Designing a minibinder against a putative L,D-transpeptidase

A surface that mixes greasy side chains, charged groups and exposed backbone poses a chemical problem: a binder must displace water from it while giving any buried polar group a new partner. The target here, the putative L,D-transpeptidase in ATP synthase subunits region ORF 5, presents such a surface to a helical minibinder of 85 residues. All structures and binding outcomes below are computed by a model; none is measured.

Target sequence: MTDTLNRRAAMALGLASAAGAALATPALSQDAAPATVRNNVSGFQMHAWRDHFDSLGKPMLVADTFSRALHYWNAEGGDHRIFPTSVPISDDLTKRGYTEIVRKKEGPSWTPTPSQMARYPDWKPIGPGPDNPLGTHAMYLSWPAYIIHGTHDTRKIGRRSSDGCIGLYNEMIAELFQLCPVGTRVRVI

Starting binder: QLVTDSEFKSLRTLVKKGMSASKLLALLRSGRLTPEQKKQFAEDFLEQYRNGNTSFISEEELSKEEVEEFLEELEEIIEEGEEAQ

In silico complex, binder last:
């Protein structure tokens, strides 16, 4: 007579006790996260602009590569918007720190980096359009080759990717493009 | 303090576009949401899950038991949001 394991057990799965040992490393994880936990398993963080910037007066961006989100605040700090992003695939590809938007382009052209051309010799520059990996808008950071941009490949949004840049849905980069003049402050964390 | 209307709208987009389970739980536990807002995020996530958006399971290395516990927590949050009216 095991019918009491009906609807709740069917969804919950009667093997709820099966995984405890593999996930129970309590001696290592009680006070500090192990190295593997620091890889995007920390969960979402709601940012406040004053945790990252010391003053108002310009729009502000925080690109959070751990939560895969871009935070925007207007110059007064009261209009806070949050957008999903792609981020670089590994920490070795991720530059972190303070930077700023130094150039913007609607309808950007894309040029492979020298290292990309070495790995993919058939890659060529691509003009604006649906084949362009930067999508419909690009905002260039003061760091060489670091770009906040759109994409025509939305499967990467919310994920790590190999391109070393910060990608958004095209409608969202278009919104940010209107909100963020050259000189907008940026922190990548 | 509670999230603003613009923050809430933005966060719903993040949930609908594939927020991870651990990020969703941190958001739900932040103290920044009303019970109704928590219910909405849980419903948004469950809709994505029922539509086959399960990549978070392998990305976060979740066991079947962990997935079941997570989904049960979301259902509890939905019930709490309905009771809060």
């Amino acid at each position: 007579m095991t019918d009491t394991l009906n609807r709740r057990a069917a969804m919950a799965l009667g093997l709820a006790s099966a995984a405890g040992a593999a996930l129970a490393t309590p001696a290592l994880s009680q006070d500090a996260a192990p190295a593997t936990v620091r890889n995007n398993v920390s969960g979402f963080q709601m940012h406040a602009w004053r945790d990252h910037f010391d003053s108002l007066g310009k729009p502000m961006l925080v690109a959070d590569t751990f939560s895969r989100a871009l935070h925007y605040w207007n110059a007064e700090g009261g209009d806070h918007r949050i957008f999903p992003t792609s981020v670089p695939i590994s920490d070795d590809l991720t530059k972190r720190g303070y930077t700023e938007i130094v150039r913007k382009k609607e309808g950007p052209s894309w040029t492979p980096t020298p290292s990309q051309m070495a790995r993919y010799p058939d890659w060529k520059p691509i003009g604006p359009g649906p084949d362009n990996p930067l999508g419909t808008h690009a905002m260039y950071l003061s760091w060489p080759a670091y770009i906040i941009h759109g994409t025509h490949d939305t499967r990467k949004i919310g994920r790590r990717s190999s391109d070393g840049c910060i990608g958004l849905y095209n409608e969202m980069i278009a919104e940010l493009f209107q909100l963020c003049p050259v000189g907008t402050r940026v922190r990548v964390i | 303090q509670l999230v603003t209307d613009s923050e809430f709208k933005s966060l719903r987009t993040l949930v609908k576009k594939g927020m991870s389970a651990s990020k969703l739980l941190a958001l739900l536990r932040s103290g920044r949401l009303t019970p109704e807002q928590k219910k909405q995020f849980a419903e948004d996530f469950l809709e994505q899950y029922r539509n086959g958006n399960t990549s978070f399971i392998s990305e976060e290395e979740l066991s079947k038991e962990e997935v079941e516990e997570f989904l049960e927590e979301l259902e509890e949050i939905i019930e709490e949001g309905e009771e809060a009216q």

Each variant is made from the baseline, the best design so far, and compared with it. Mutations carry forward only when their variant becomes the baseline. Residues belong to the binder unless marked as the target's.

What does Leu11→Trp/Glu65→His/Glu68→Phe do to the starting design? The variant is far inferior by the score. Leu11, in helix 1, nestles against target Phe44, Met46 and Ile82, while the helix 5 glutamates make no lasting contact. The variant cannot be placed reliably on the target. Tryptophan may be too bulky for leucine's niche, though its effect is not isolated.

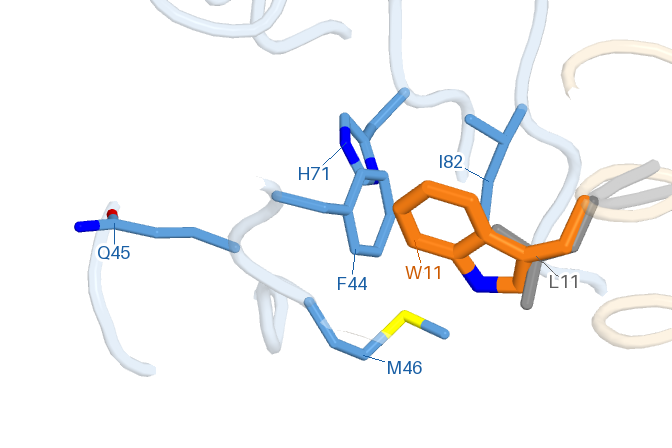
Leu11→Trp laid onto the earlier pose near target Phe44, Met46 and Ile82, with the old side chain gray, the new one orange and target residues blue. Each close-up shows one of several predicted models, with close polar atoms joined by dashes; the text follows the consensus of the predictions, so the two can differ.

How does Leu11→Phe/Gly18→Asp/Lys23→Leu fare? By the score it is inferior, and its binding geometry is uncertain. Loop residue Gly18 has no steady partner, but Lys23, in helix 2, lies against target Gly43, Phe44 and Ser67. Removing its charge might ease repulsion from target Arg68, yet the set also sacrifices a polar tip there and enlarges residue 11.

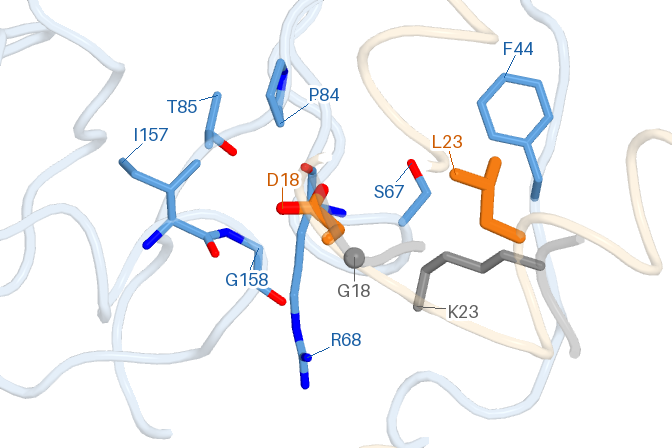
Lys23→Leu/Gly18→Asp on the earlier pose, with target Phe44, Ser67, Arg68 and Pro84.

What follows from Lys17→Ala/Lys64→Trp? The result is inferior by the score, with no dependable placement. Lys17, in helix 1, rests on target Pro84 and Tyr169, whereas Lys64, in helix 5, has no regular contact. Alanine probably lacks the reach of lysine's long hydrocarbon stem.

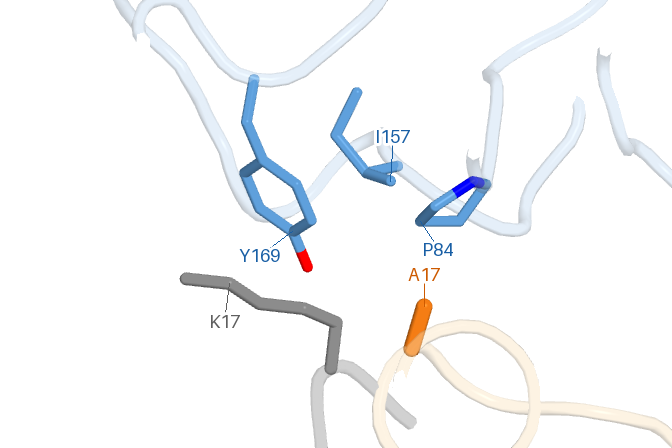
Lys17→Ala beside target Pro84, Ile157 and Tyr169.

Where does Ser6→Asn/Glu7→Thr stand? It is inferior by the score. In helix 1, Ser6 hydrogen-bonds to the backbone of target His80, and Glu7 both leans on and hydrogen-bonds to that histidine. No convincing pose emerges with the replacements, suggesting that length and shape matter here as well as polarity.

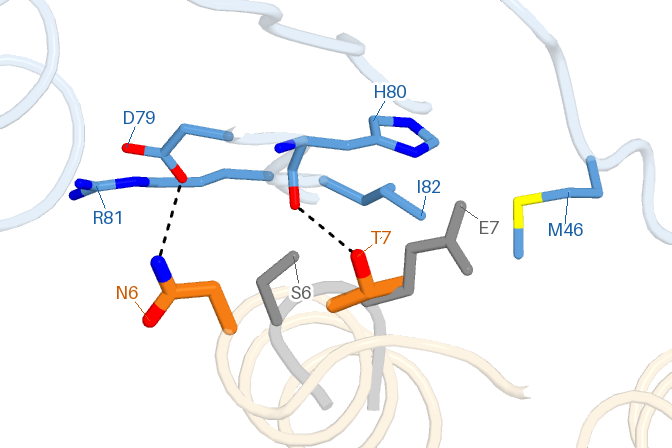
Ser6→Asn/Glu7→Thr near target His80, Arg81 and Ile82.

What comes of Ser22→Asp/Glu59→Asp? This variant is superior by the score and becomes the baseline. The binder shifts, and residue 22 in helix 2, previously unengaged, grazes target Asn40 and Ser42. In helix 4, the shorter Asp59 keeps the salt bridge to target Arg159 without glutamate's packing. These small differences do not clearly explain the gain.

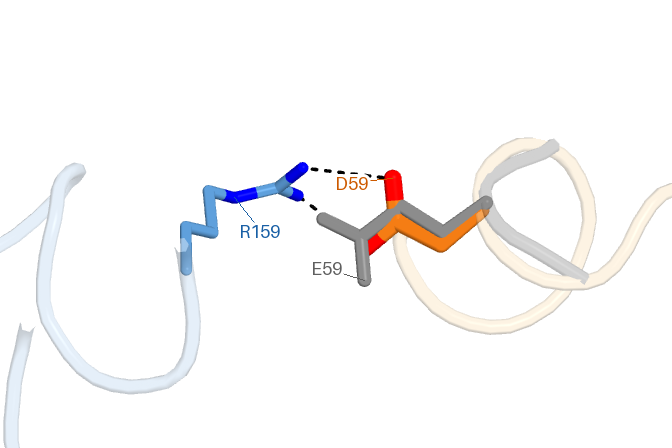
Glu59→Asp beside target Arg159, with the old binder laid onto the new pose.

How does Lys23→Arg/Leu27→Ser compare? It proves far inferior by the score and has no trustworthy pose. Both original helix 2 residues press against target Phe44, and Lys23 also hydrogen-bonds to the backbone of target Ser67. Serine plausibly strips nonpolar cover from the ring, while arginine keeps a positive charge near target Arg68.

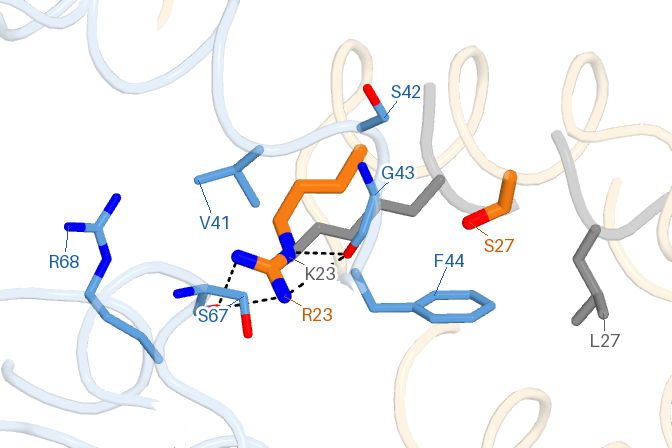
Lys23→Arg/Leu27→Ser with target Phe44, Ser67 and Arg68.

What is the effect of Ala26→Ser/Ser55→Ala? The pair is superior by the score, and both mutations are kept. Ala26, in helix 2, only brushes target Phe44, but Ser26 hydrogen-bonds to its backbone and fits against target Gly43. Residue 55, in helix 4, loses a faint contact with target Arg159. As the pose adjusts, Leu11 meets target Met46, and Leu14 and Met19 meet target Phe44, although Lys23 loses its bond to target Ser67. The new hydrogen bond and added packing probably outweigh the losses.

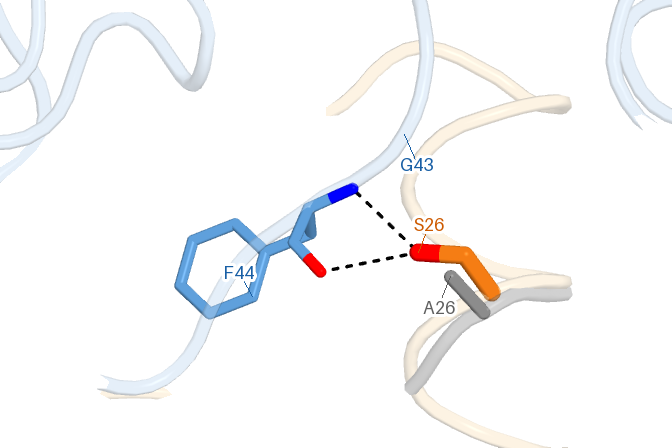
Ala26→Ser near target Gly43 and Phe44, with the old binder overlaid on the new pose.

What happens with Tyr49→Ala/Gly52→Asp? The variant is about level by the score, so the baseline stays. Neither Tyr49 in helix 3 nor Gly52 in a loop engages the target consistently. After a shift, Ala49 just skims target Leu15 and Asp52 remains unpartnered, which fits a peripheral role.

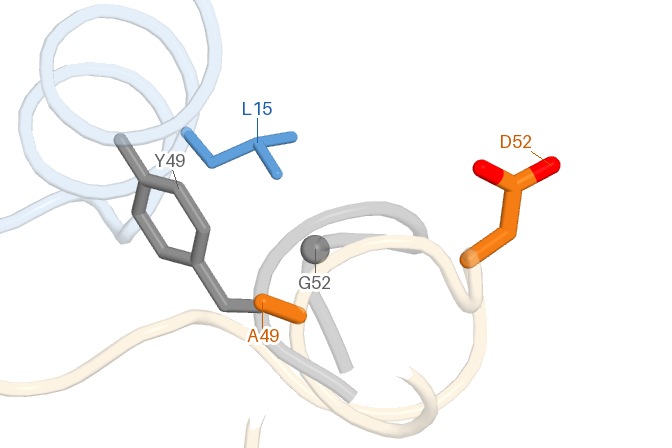
Tyr49→Ala/Gly52→Asp with target Leu15, overlaid in the new pose.

Where does Asp22→Phe/Lys64→Gly/Phe70→Leu leave the design? It is superior by the score, and all three mutations carry forward. Asp22 sits against target Ser42, whereas Phe22 reaches target Leu5 and Val41, nonpolar partners suited to its ring. In the shifted pose, Lys23 hydrogen-bonds to target Asn40 and Ser42, and Asp59 settles against target Arg159. Positions 64 and 70 in helix 5 have no steady contact before or after, but could contribute indirectly.

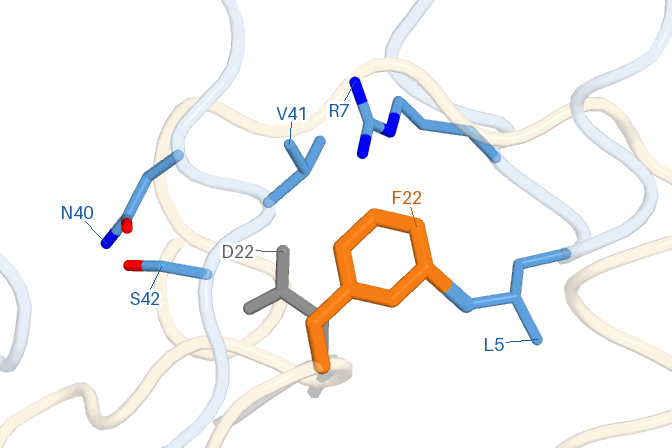
Asp22→Phe near target Leu5, Val41 and Ser42, overlaid in the new pose.

How does Phe22→Asp/Glu61→Gly turn out? By the score it is far inferior. Asp22 retains target Val41 but not Leu5, and the binder moves, parting Leu11 from target Met46, and Leu14 and Met19 from target Phe44. That lost packing may explain the drop. Loop position 61 lacks a steady partner in either design, but glycine's flexibility could share the blame.

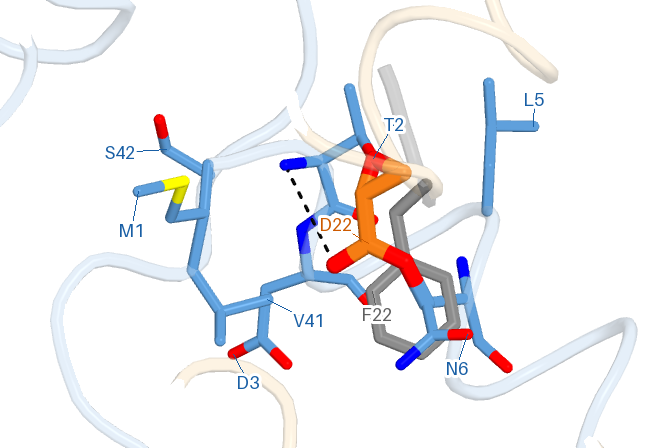
Phe22→Asp near target Leu5, Val41 and Ser42, overlaid in the new pose.

What does Leu11→Trp/Ser26→Ile produce? A design far inferior by the score, in a different pose. Residue 11 leaves target Phe44, Met46 and Ile82 for target Met172, while residue 26 leaves target Gly43 and Phe44 for target Phe83 and Pro84. Isoleucine has no hydroxyl to offer the backbone, and the original arrangement probably cannot hold the added bulk.

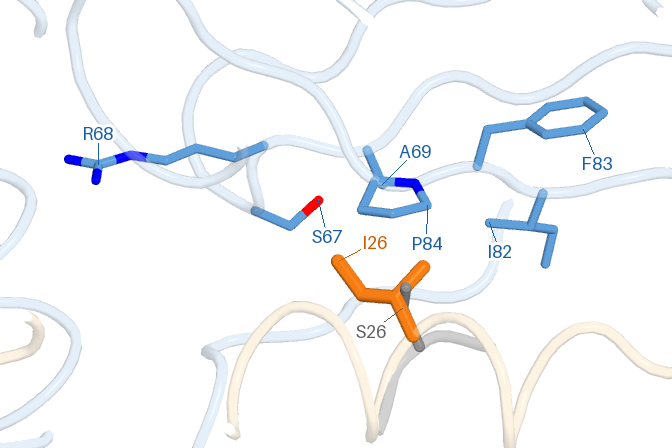
Ser26→Ile with target Ile82, Phe83 and Pro84, overlaid in the new pose.

And Leu11→Asp/Leu14→Met? This pair is far inferior by the score, with no credible bound arrangement. Both helix 1 leucines cover target Phe44 and Ile82, and Leu14 extends to target Phe83 and Pro84. Methionine remains nonpolar, so the cost of burying aspartate's charge is the likelier cause.

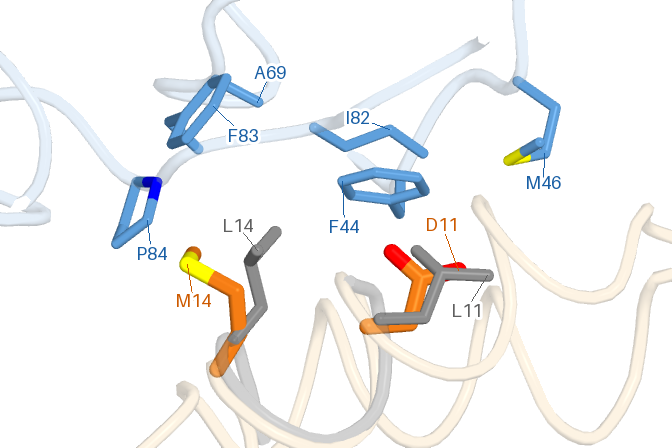
Leu11→Asp/Leu14→Met on the earlier pose, with target Phe44, Met46, Ile82 and Pro84.

What results from Glu66→Asp/Glu69→Phe? The variant is roughly equal by the score and is not kept. In helix 5, residue 66 loses its hold on target Thr4 and Leu5, while residue 69 goes from grazing them to lying against target Leu5, Arg8 and Ala9. The accompanying shift separates Lys17 from its salt bridge with target Glu171, Phe22 from target Leu5, and Lys23 from target Ser42. Lys23 also nears the like charge of target Arg68. Gains and losses appear to cancel.

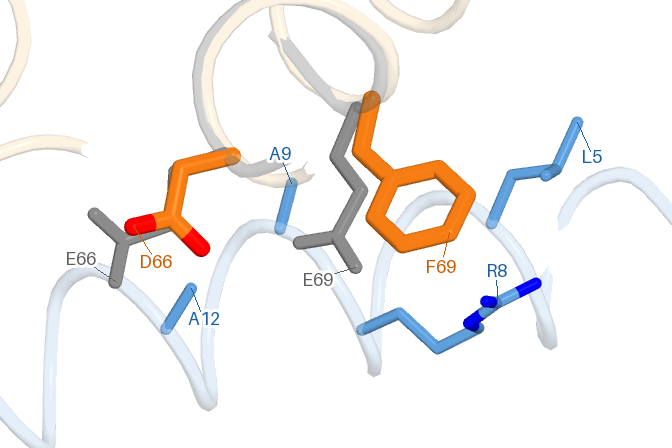
Glu66→Asp/Glu69→Phe near target Leu5, Arg8 and Ala9, overlaid in the new pose.

How does the design respond to Leu14→Phe/Phe22→Ser? It emerges superior by the score, giving a new baseline. Phe14 keeps leucine's contacts with target Ile82, Phe83 and Pro84 and trades target Phe44 for Ala69. Residue 22 exchanges nonpolar packing for a hydrogen bond to the backbone of target Ser42. With the shift, Glu7 pairs backbone to backbone with target His80 and touches target Ile82, while Lys23 regains its bond to target Ser67 and loses that to target Asn40. Leu11 releases target Met46, and Met19 releases target Phe44. The broad ring may suit the target's strands, but neither mutation can take sole credit.

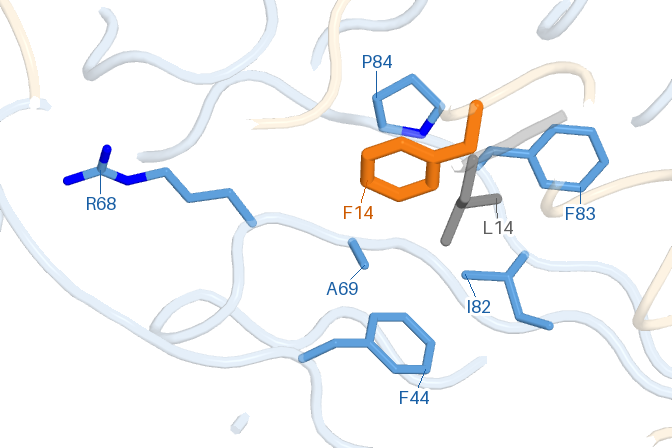
Leu14→Phe among target Ala69, Ile82, Phe83 and Pro84.

Where does Leu25→Phe/Glu72→Asn land? It is about even by the score, leaving the baseline in place. Leu25, in helix 2, scarcely reaches target Leu13, and Phe25 finds no lasting partner; nor does either residue at 72 in helix 5. A shift breaks Ser22's bond to target Ser42 and Glu66's contact with target Leu5, apparently at little cost.

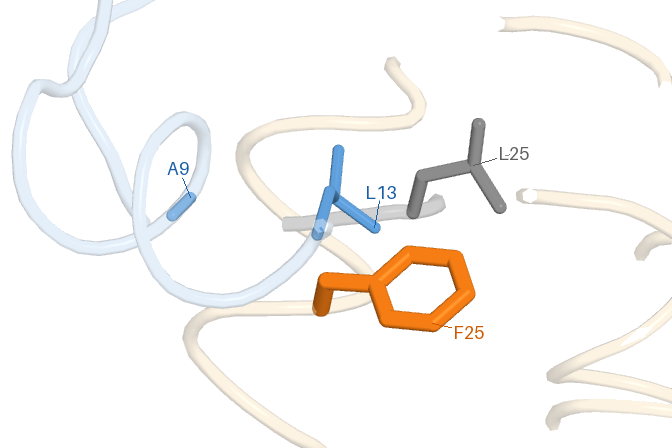
Leu25→Phe with target Ala9 and Leu13.

What comes of Phe14→Asn/Ser26→Lys/Glu73→Gln? By the score the variant is far inferior, and its placement is unresolved. Polar asparagine seems a poor substitute for a ring lying across target Ala69, Ile82, Phe83 and Pro84. Lysine may also be too long for Ser26's spot beside target Gly43. Glu73, in helix 5, has no stable contact to lose.

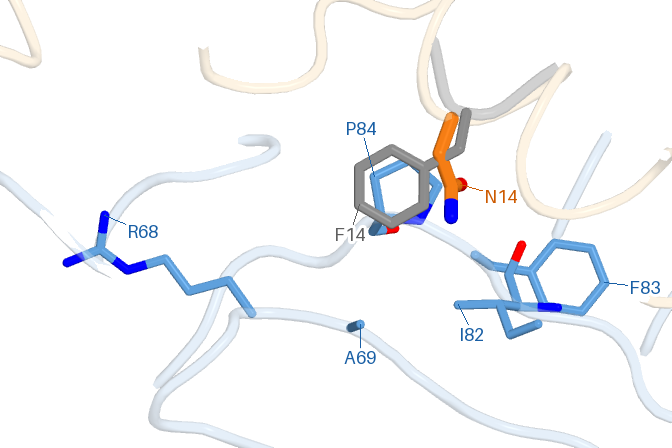
Phe14→Asn on the earlier pose, with target Ala69, Ile82, Phe83 and Pro84.

How does Lys23→Gln/Arg32→Tyr fare? It is superior by the score, and both mutations are retained. Gln23 preserves the contact with target Phe44 and the bond to the backbone of target Ser67. It loses the bond to target Ser42 but now rests against target Gly43 and Arg68, plausibly because a neutral amide approaches arginine more easily than lysine does. In a loop, Tyr32 takes over arginine's contact with target Met46, whose side chain may suit an aromatic ring. Ser22's bond to target Ser42 and Glu66's contact with target Leu5 lapse. Either mutation, or both, could supply the gain.

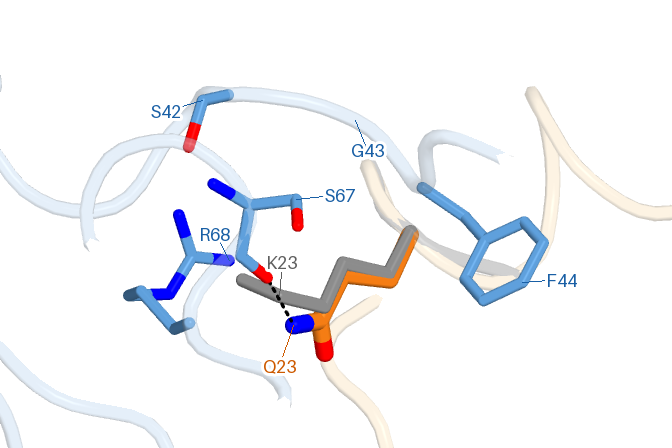
Lys23→Gln near target Gly43, Phe44, Ser67 and Arg68, overlaid in the new pose.

This last variant is the best overall, far superior to the start by the score, and its interface is predicted with confidence. Its net mutations are Leu14→Phe/Lys23→Gln/Ala26→Ser/Arg32→Tyr/Ser55→Ala/Glu59→Asp/Lys64→Gly/Phe70→Leu, with position 22 back at serine.

Final binder: QLVTDSEFKSLRTFVKKGMSASQLLSLLRSGYLTPEQKKQFAEDFLEQYRNGNTAFISDEELSGEEVEELLEELEEIIEEGEEAQ

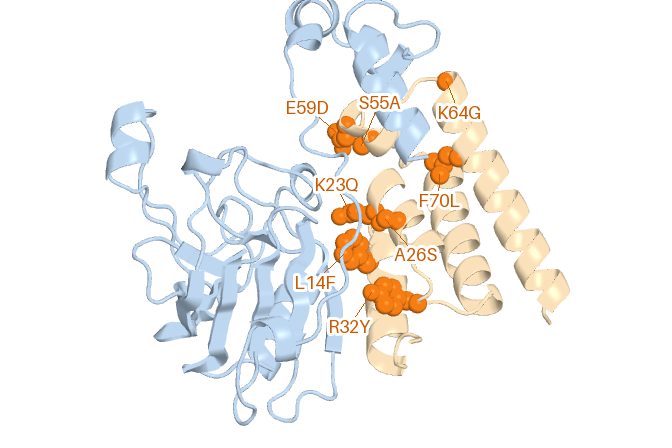
The final complex, with the target pale blue, the binder pale orange and side chains that differ from the start as orange spheres.

The predictions favor a nonpolar center built from helices 1 and 2: leucines at 11 and 27 against target Phe44, and phenylalanine at 14 over target Ala69, Ile82, Phe83 and Pro84. Tyr32 adds cover for target Met46. Around this center they favor polar residues that meet the target's backbone: Ser6 and Glu7 at target His80, Ser10 at target Ile82, a small serine at 26 for target Phe44, and neutral glutamine at 23 for target Ser67. Position 22 accepts different side chains according to context, and ends as a serine bonded to the backbone of target Val41.

At the rim, the favored design matches charges: Lys17 with target Glu171, Asp59 with target Arg159, Glu61 with target Arg38, and Glu66 with target Arg8. Because mutations come in groups, each single preference remains an inference. With that caution, the predictions argue against aromatic bulk or charge at 11, asparagine at 14, large side chains at 26, trimming Lys17 or Leu27, and disturbing the Ser6 and Glu7 pair.